Student: The target is the flagellar export protein FliJ from Hyphomicrobiales: MTTDKTNFARLMRLQRVIKSMRERDHADAKNRVASAEKSLEDLSRMINEESAVASLFPDLLARHFEKMMAEKHIAARQEQEAADDLVREKKKLETIEGRHTAQKAQEAREAEAKSHSEAIDQRYVRPVSASSKIGGIR

The starting design is a 70-residue minibinder: MSEKERKKALAYKLMAEIDVESDKAFAAIDAVEDSDDLGDDDKDDAIYDIAKRFAEATQESWDILFELLA

A model of the two together, with the target as the first chain:
């Protein structure tokens, strides 16, 4: 009967899929922040160089700047949330891995104890009298 | 029962509940992988959804477990 044993190997595999999903989300958010930052730097440089476009279309330029600032703030919030989620998923993997190691150590101790018990049973030749009373012969 | 023993017993119960949800998730994944009706992209999407549902179903158990281990 194996239903009382936790399958930590399968659980770790599932958690690695989830961690990979969180890693992807985090990388995507970082890229969006970097892209927004670069756009804002480019726009600021254009303003500082007093381009003719900035002089002719100040409202359009101001609206574009506001849009890029809003995009940066959204991306930064998403990046922080993804980073926090990734930390949590890493902690889950560490907990599962620790439990897996403990289960393997316990299984090794039980297998060793069973082997010793079986060796004793083999040496314990079953005379017709005492050992057959126990009924432990298969 | 001591507070330490109560925390340990609760931690074992929570891990067992997470394992039950893991078994449900892998049964669903196996069914998706065995399907003849789904293309590879649809199978990947279904497996992603199963993993997401597992993460959501076990979130409270993990939260309590981390409080116990703190």
């Amino acid at each position: 009967m194996t239903t009382d044993k936790t399958n930590f190997a399968r659980l770790m595999r599932l958690q690695r899929v989830i961690k990979s999903m969180r890693e992807r989300d985090h990388a995507d958010a970082k890229n969006r922040v970097a892209s927004a930052e670069k756009s804002l730097e480019d726009l600021s440089r254009m303003i500082n160089e007093e381009s003719a476009v900035a002089s002719l279309f100040p409202d359009l330029l101001a609206r574009h700047f506001e849009k890029m600032m809003a995009e940066k703030h959204i991306a930064a919030r998403q990046e922080q949330e993804a980073a926090d989620d990734l930390v949590r998923e890493k902690k889950k993997l560490e907990t599962i891995e620790g439990r897996h190691t403990a289960q393997k150590a316990q299984e090794a101790r039980e297998a060793e104890a069973k082997s010793h018990s079986e060796a004793i049973d083999q040496r314990y030749v079953r005379p017709v009298s005492a050992s057959s009373k126990i009924g432990g012969i298969r | 029962m001591s507070e330490k023993e109560r925390k340990k017993a609760l931690a074992y119960k929570l891990m067992a509940e997470i394992d039950v949800e893991s078994d449900k998730a892998f049964a669903a994944i196996d069914a998706v992988e065995d399907s003849d009706d789904l293309g590879d992209d649809d199978k990947d999407d279904a497996i992603y959804d199963i993993a997401k549902r597992f993460a959501e179903a076990t979130q409270e158990s993990w939260d309590i477990l981390f409080e116990l281990l703190a």

Where do they meet?

Tutor: On a helical face of FliJ that mixes hydrophobic and basic side chains. From binder helix 1, M15, I18, D19 and F26 mainly cover the target stretch from T6 to L14. From helix 2, Y48 and F54 reach target L11, L14, I18 and M21, while W62 and F66 lie around target K92. All structures and outcomes here are computed predictions, not measurements.

Student: What does the first step, F26->V in helix 1, do?

Tutor: Predicted affinity is about unchanged, so the starting design stays. Valine keeps target R10 but gives up R13 and L14. Binder D30 and E33 form salt bridges with target R13, which may compensate.

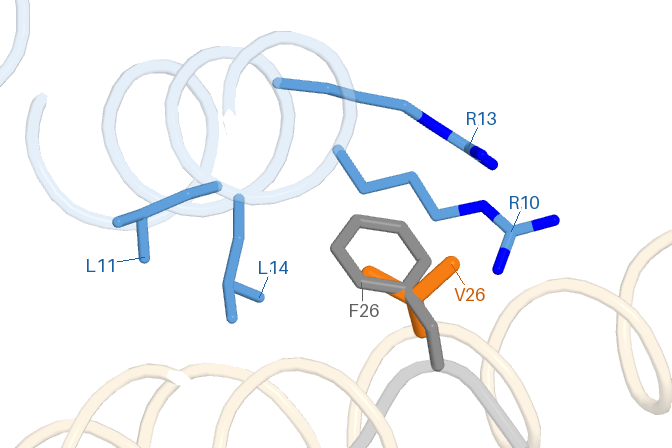
F26->V, with the old side chain gray, the new one orange, and target R10, L11, R13 and L14 blue. In every panel, a dashed line is a polar contact in that particular model; the text counts only contacts that most of the models share.

Student: And A25->E in helix 1 with W62->A in helix 2?

Tutor: That is a predicted loss, with no reliable binding pose. A25 only grazed target L14, whereas W62 rested against target K92, T95 and I96. Removing the large ring may matter, but either substitution could be responsible.

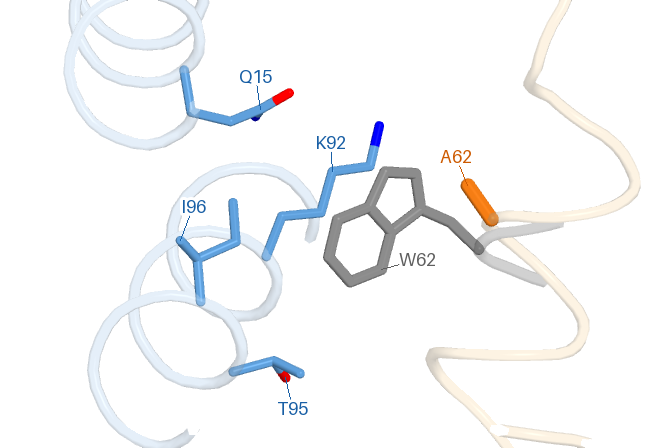
W62->A, overlaid on the earlier pose, with target K92, T95 and I96.

Student: What about D19->F with K52->L?

Tutor: The pair is expected to enhance affinity and becomes the best design so far. Position 19 trades contact with target T6 and a hydrogen bond to N7's backbone for packing against N7, F8 and L11. In helix 2, L52 reaches target M21, where lysine had no steady partner. Both add hydrophobic contact, so neither gets sole credit.

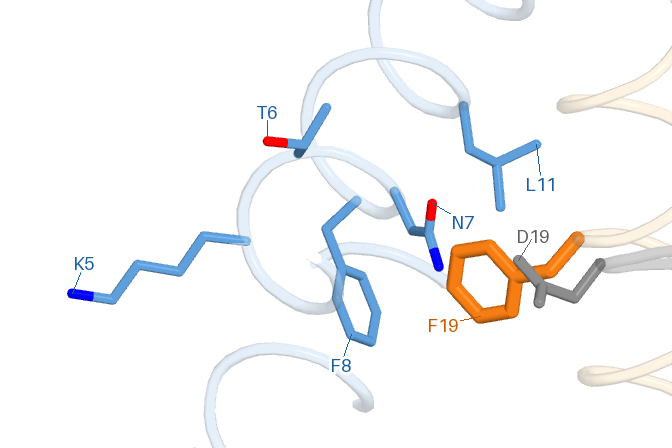
D19->F beside target T6, N7, F8 and L11.

Student: Building on that, how do S22->W and W62->Y fare?

Tutor: They give a large predicted loss and no trustworthy pose. S22 in helix 1 brushed target R10, L11 and L14, so tryptophan might crowd them, while tyrosine might not reproduce W62's packing.

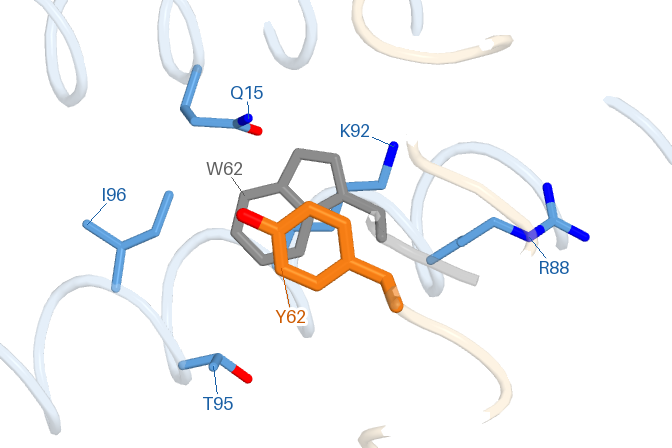
W62->Y near target K92, T95 and I96.

Student: Y48->R together with W62->A?

Tutor: This step is expected to reduce affinity sharply. The rings that met target M21 and the patch around I96 both disappear, and the binder cannot be placed with confidence.

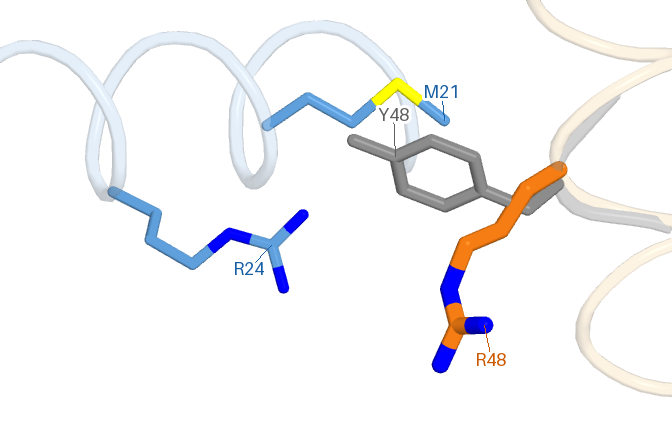
Y48->R, overlaid on the earlier pose, with target M21 and R24.

Student: What follows from D23->I in helix 1 and Q59->M in helix 2?

Tutor: A large predicted loss. Position 23 loses a faint contact with target R10, and position 59 one with target R88, while binder D30 gains a salt bridge to R10. These small changes don't explain the drop.

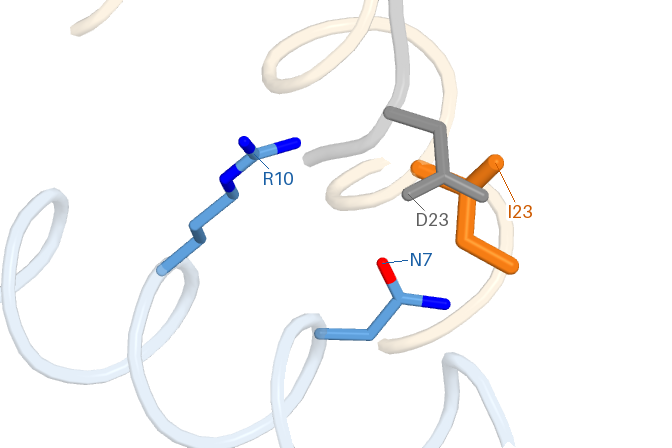
D23->I beside target N7 and R10.

Student: And W62->D alone?

Tutor: It is expected to reduce affinity greatly, leaving the pose uncertain. Aspartate is probably too short and polar to replace the packing against target K92, T95 and I96, despite the nearby positive charge.

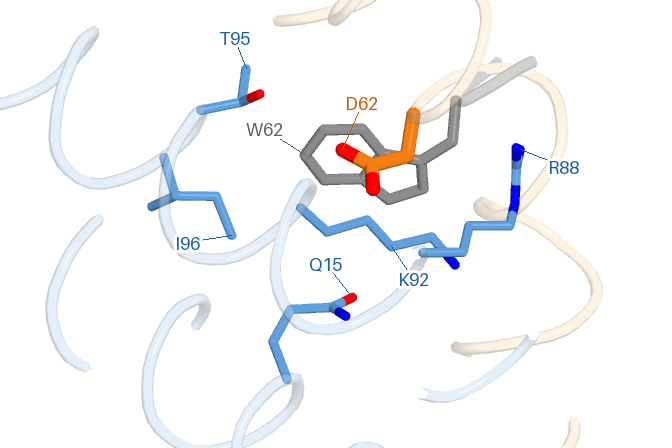
W62->D, overlaid on the earlier pose, with target K92, T95 and I96.

Student: How about F66->D, one turn further along?

Tutor: That brings a predicted loss. Phenylalanine lay against target R88, K91 and K92, probably using their long carbon chains, and aspartate holds no lasting contact.

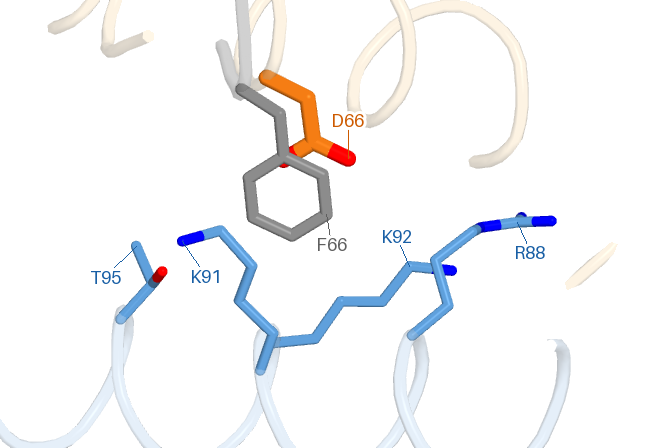
F66->D near target R88, K91 and K92.

Student: What does W62->R do?

Tutor: It gives a large predicted gain and is carried forward. The binder shifts, and position 62 exchanges its old packing for contact with target I18 and a salt bridge to E89, although target K92's like charge is close. Binder I18 and F19 now reach target L14. Arginine's long chain and charged tip seem to suit this new arrangement.

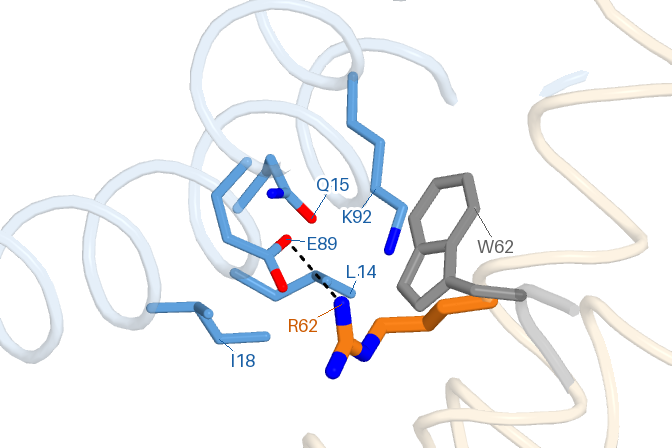
W62->R, with the old binder overlaid on the new pose, among target I18, E89 and K92.

Student: Next, A55->S in helix 2?

Tutor: No appreciable change is predicted, and alanine stays. Both small side chains fit against target I18.

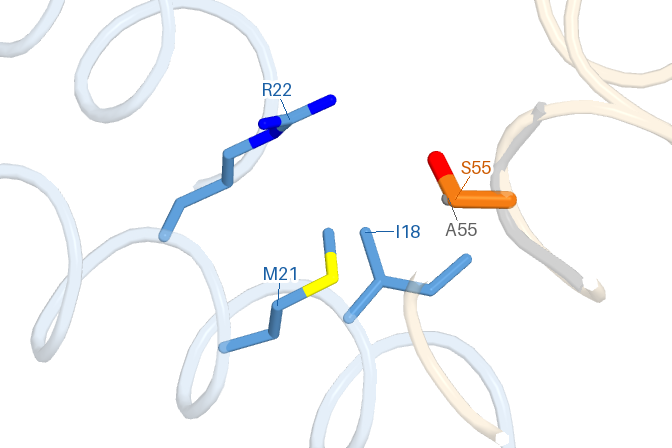
A55->S beside target I18, M21 and R22.

Student: And A55->K with D63->N?

Tutor: Together they are expected to reduce affinity strongly. Lysine touches more of FliJ but brings positive charge near target R22. Position 63's salt bridge to target K92 becomes a hydrogen bond, and binder R62 loses target E89. Poorer charge pairing is a plausible cause, from either substitution or both.

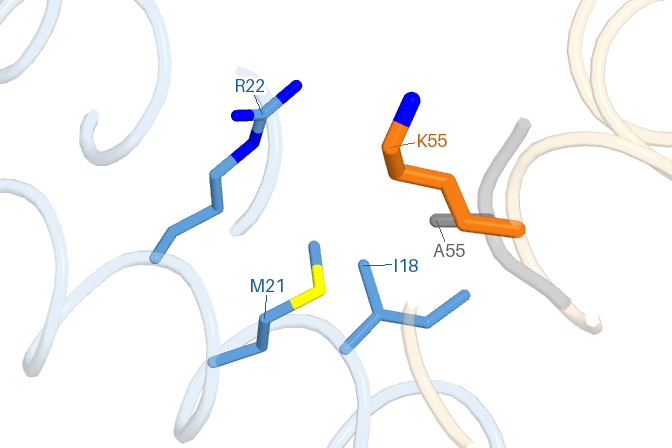
A55->K beside target I18, M21 and R22.

Student: What of I29->F in helix 1 with F66->Y?

Tutor: The predicted loss is large. F29 presses against target V17, which isoleucine only skimmed, while binder F26 loses that contact. Y66 keeps the ring's packing and adds a hydrogen bond to target Q15. F29 may displace F26, but the contacts don't settle it.

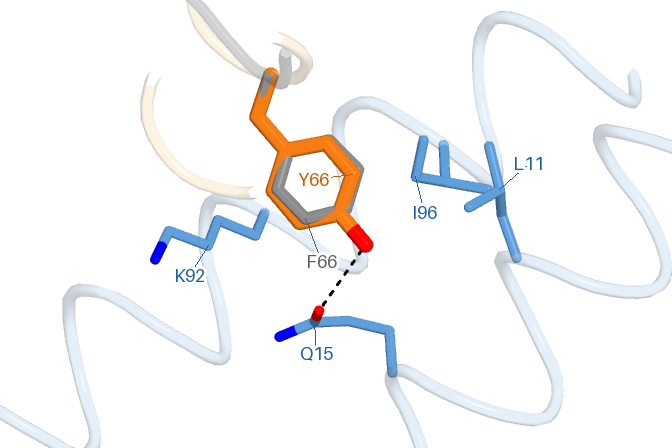
F66->Y among target Q15, K92 and I96.

Student: How does F54->L in helix 2 compare?

Tutor: It is expected to enhance affinity and joins the best design so far. Leucine keeps target I18 and lets go of L14, while binder A51 gains target V17. The smaller side chain may let the helices sit closer.

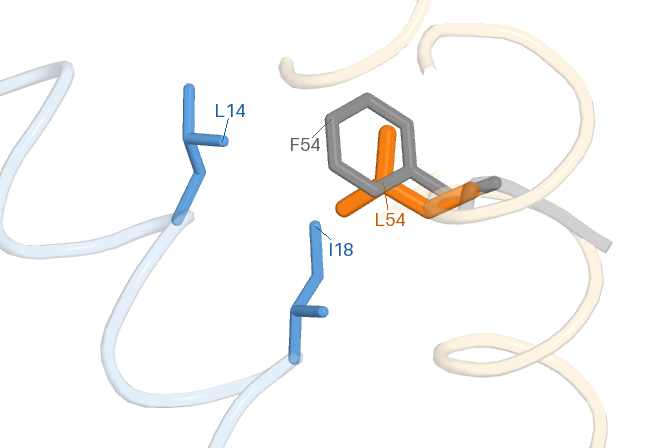
F54->L beside target L14 and I18.

Student: Then A51->R, a turn earlier?

Tutor: A large predicted loss follows. Arginine still meets target V17 and M21, but binder Y12, M15 and I18 lose contacts with target D4, N7 and L14, respectively. Its bulk may lever helix 1 out of position.

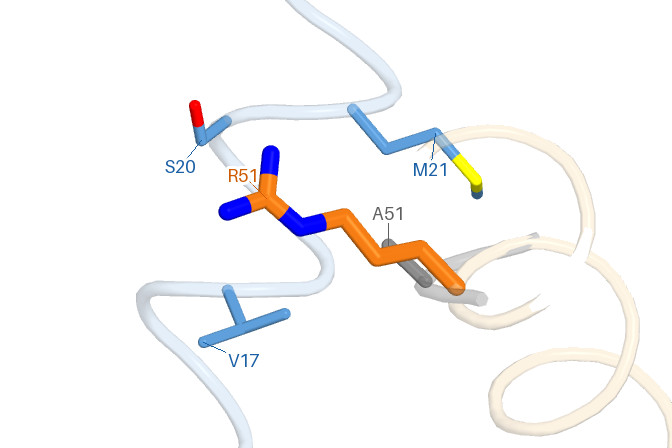
A51->R beside target V17, S20 and M21.

Student: And Y48->H?

Tutor: Modelled affinity holds roughly level, so tyrosine stays. Histidine preserves the packing against target M21 and R24 and the hydrogen bond to D25, suggesting that either polar ring serves.

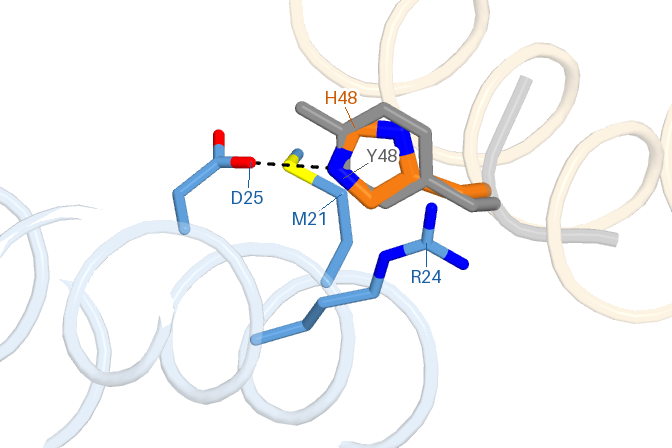
Y48->H beside target M21, R24 and D25.

Student: What happens with R62->L?

Tutor: It is expected to reduce affinity. Leucine finds target L14 but gives up target I18, the hydrogen bond to Q15 and the salt bridge to E89. Hydrophobic contact alone apparently cannot replace those.

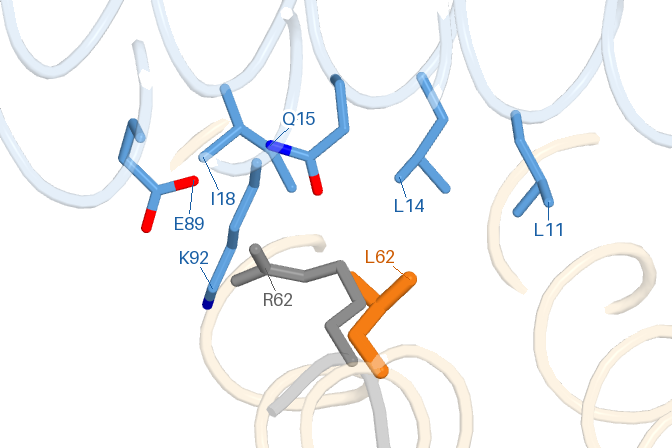
R62->L among target L14, Q15, I18 and E89.

Student: How about F66->E?

Tutor: The prediction is essentially neutral, and phenylalanine is retained. Glutamate loses target I96 but still lies against K92 and T95, hydrogen bonding to the latter. Its extra length may distinguish it from aspartate, though that substitution came before the pose shifted.

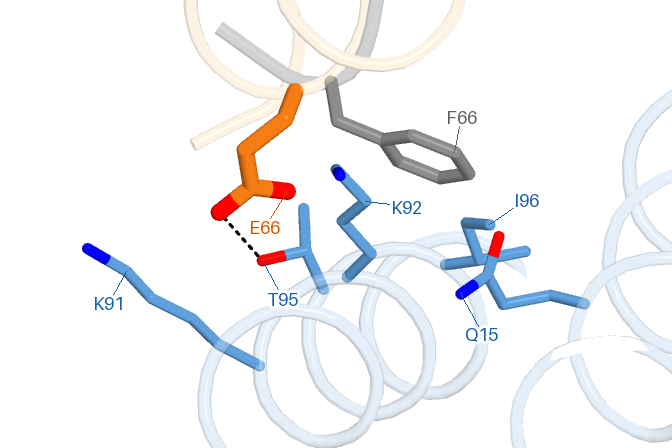
F66->E near target K92, T95 and I96.

Student: And F26->D with F66->Y?

Tutor: This step is a predicted loss. Aspartate abandons target R13, L14 and V17, while tyrosine again hydrogen bonds to target Q15. Uncovering that patch may be costly, but F66->Y never appears alone and could contribute.

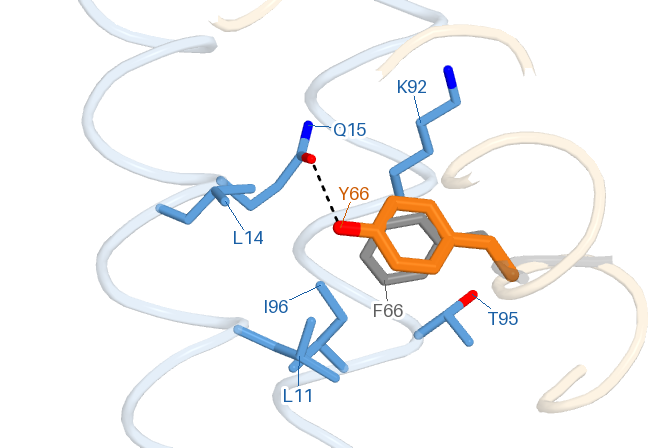
F66->Y among target Q15, K92, T95 and I96.

Student: Which design is best overall?

Tutor: The one carrying D19->F, K52->L, F54->L and W62->R, a large predicted gain over the start, with a confidently modelled interface: MSEKERKKALAYKLMAEIFVESDKAFAAIDAVEDSDDLGDDDKDDAIYDIALRLAEATQESRDILFELLA

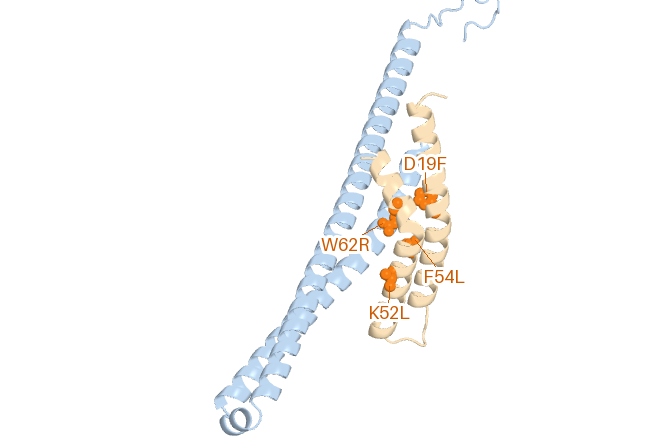
The whole complex, with FliJ pale blue, the binder pale orange and side chains that differ from the start as orange spheres.

Student: So what does FliJ want from a binder?

Tutor: The predictions favor hydrophobic cover along target L11, L14, V17, I18 and M21, supplied by binder F19, F26, L52 and L54, with small side chains at 51 and 55. Around that strip they favor complementary polar groups, above all binder R62 reaching target Q15 and E89. Binder D23, D45 and D63 pair with target R10, R24 and K92, respectively. Position 48 accepts tyrosine or histidine, and 66 suits a side chain long enough to lie along target K92.

They disfavor arginine at 51, aspartate or leucine at 62 and, in the earlier pose, aspartate at 66. Lysine at 55, aspartate at 26, tyrosine at 66 and removing the acids at 23 or 63 also look risky, though that evidence comes only from paired substitutions.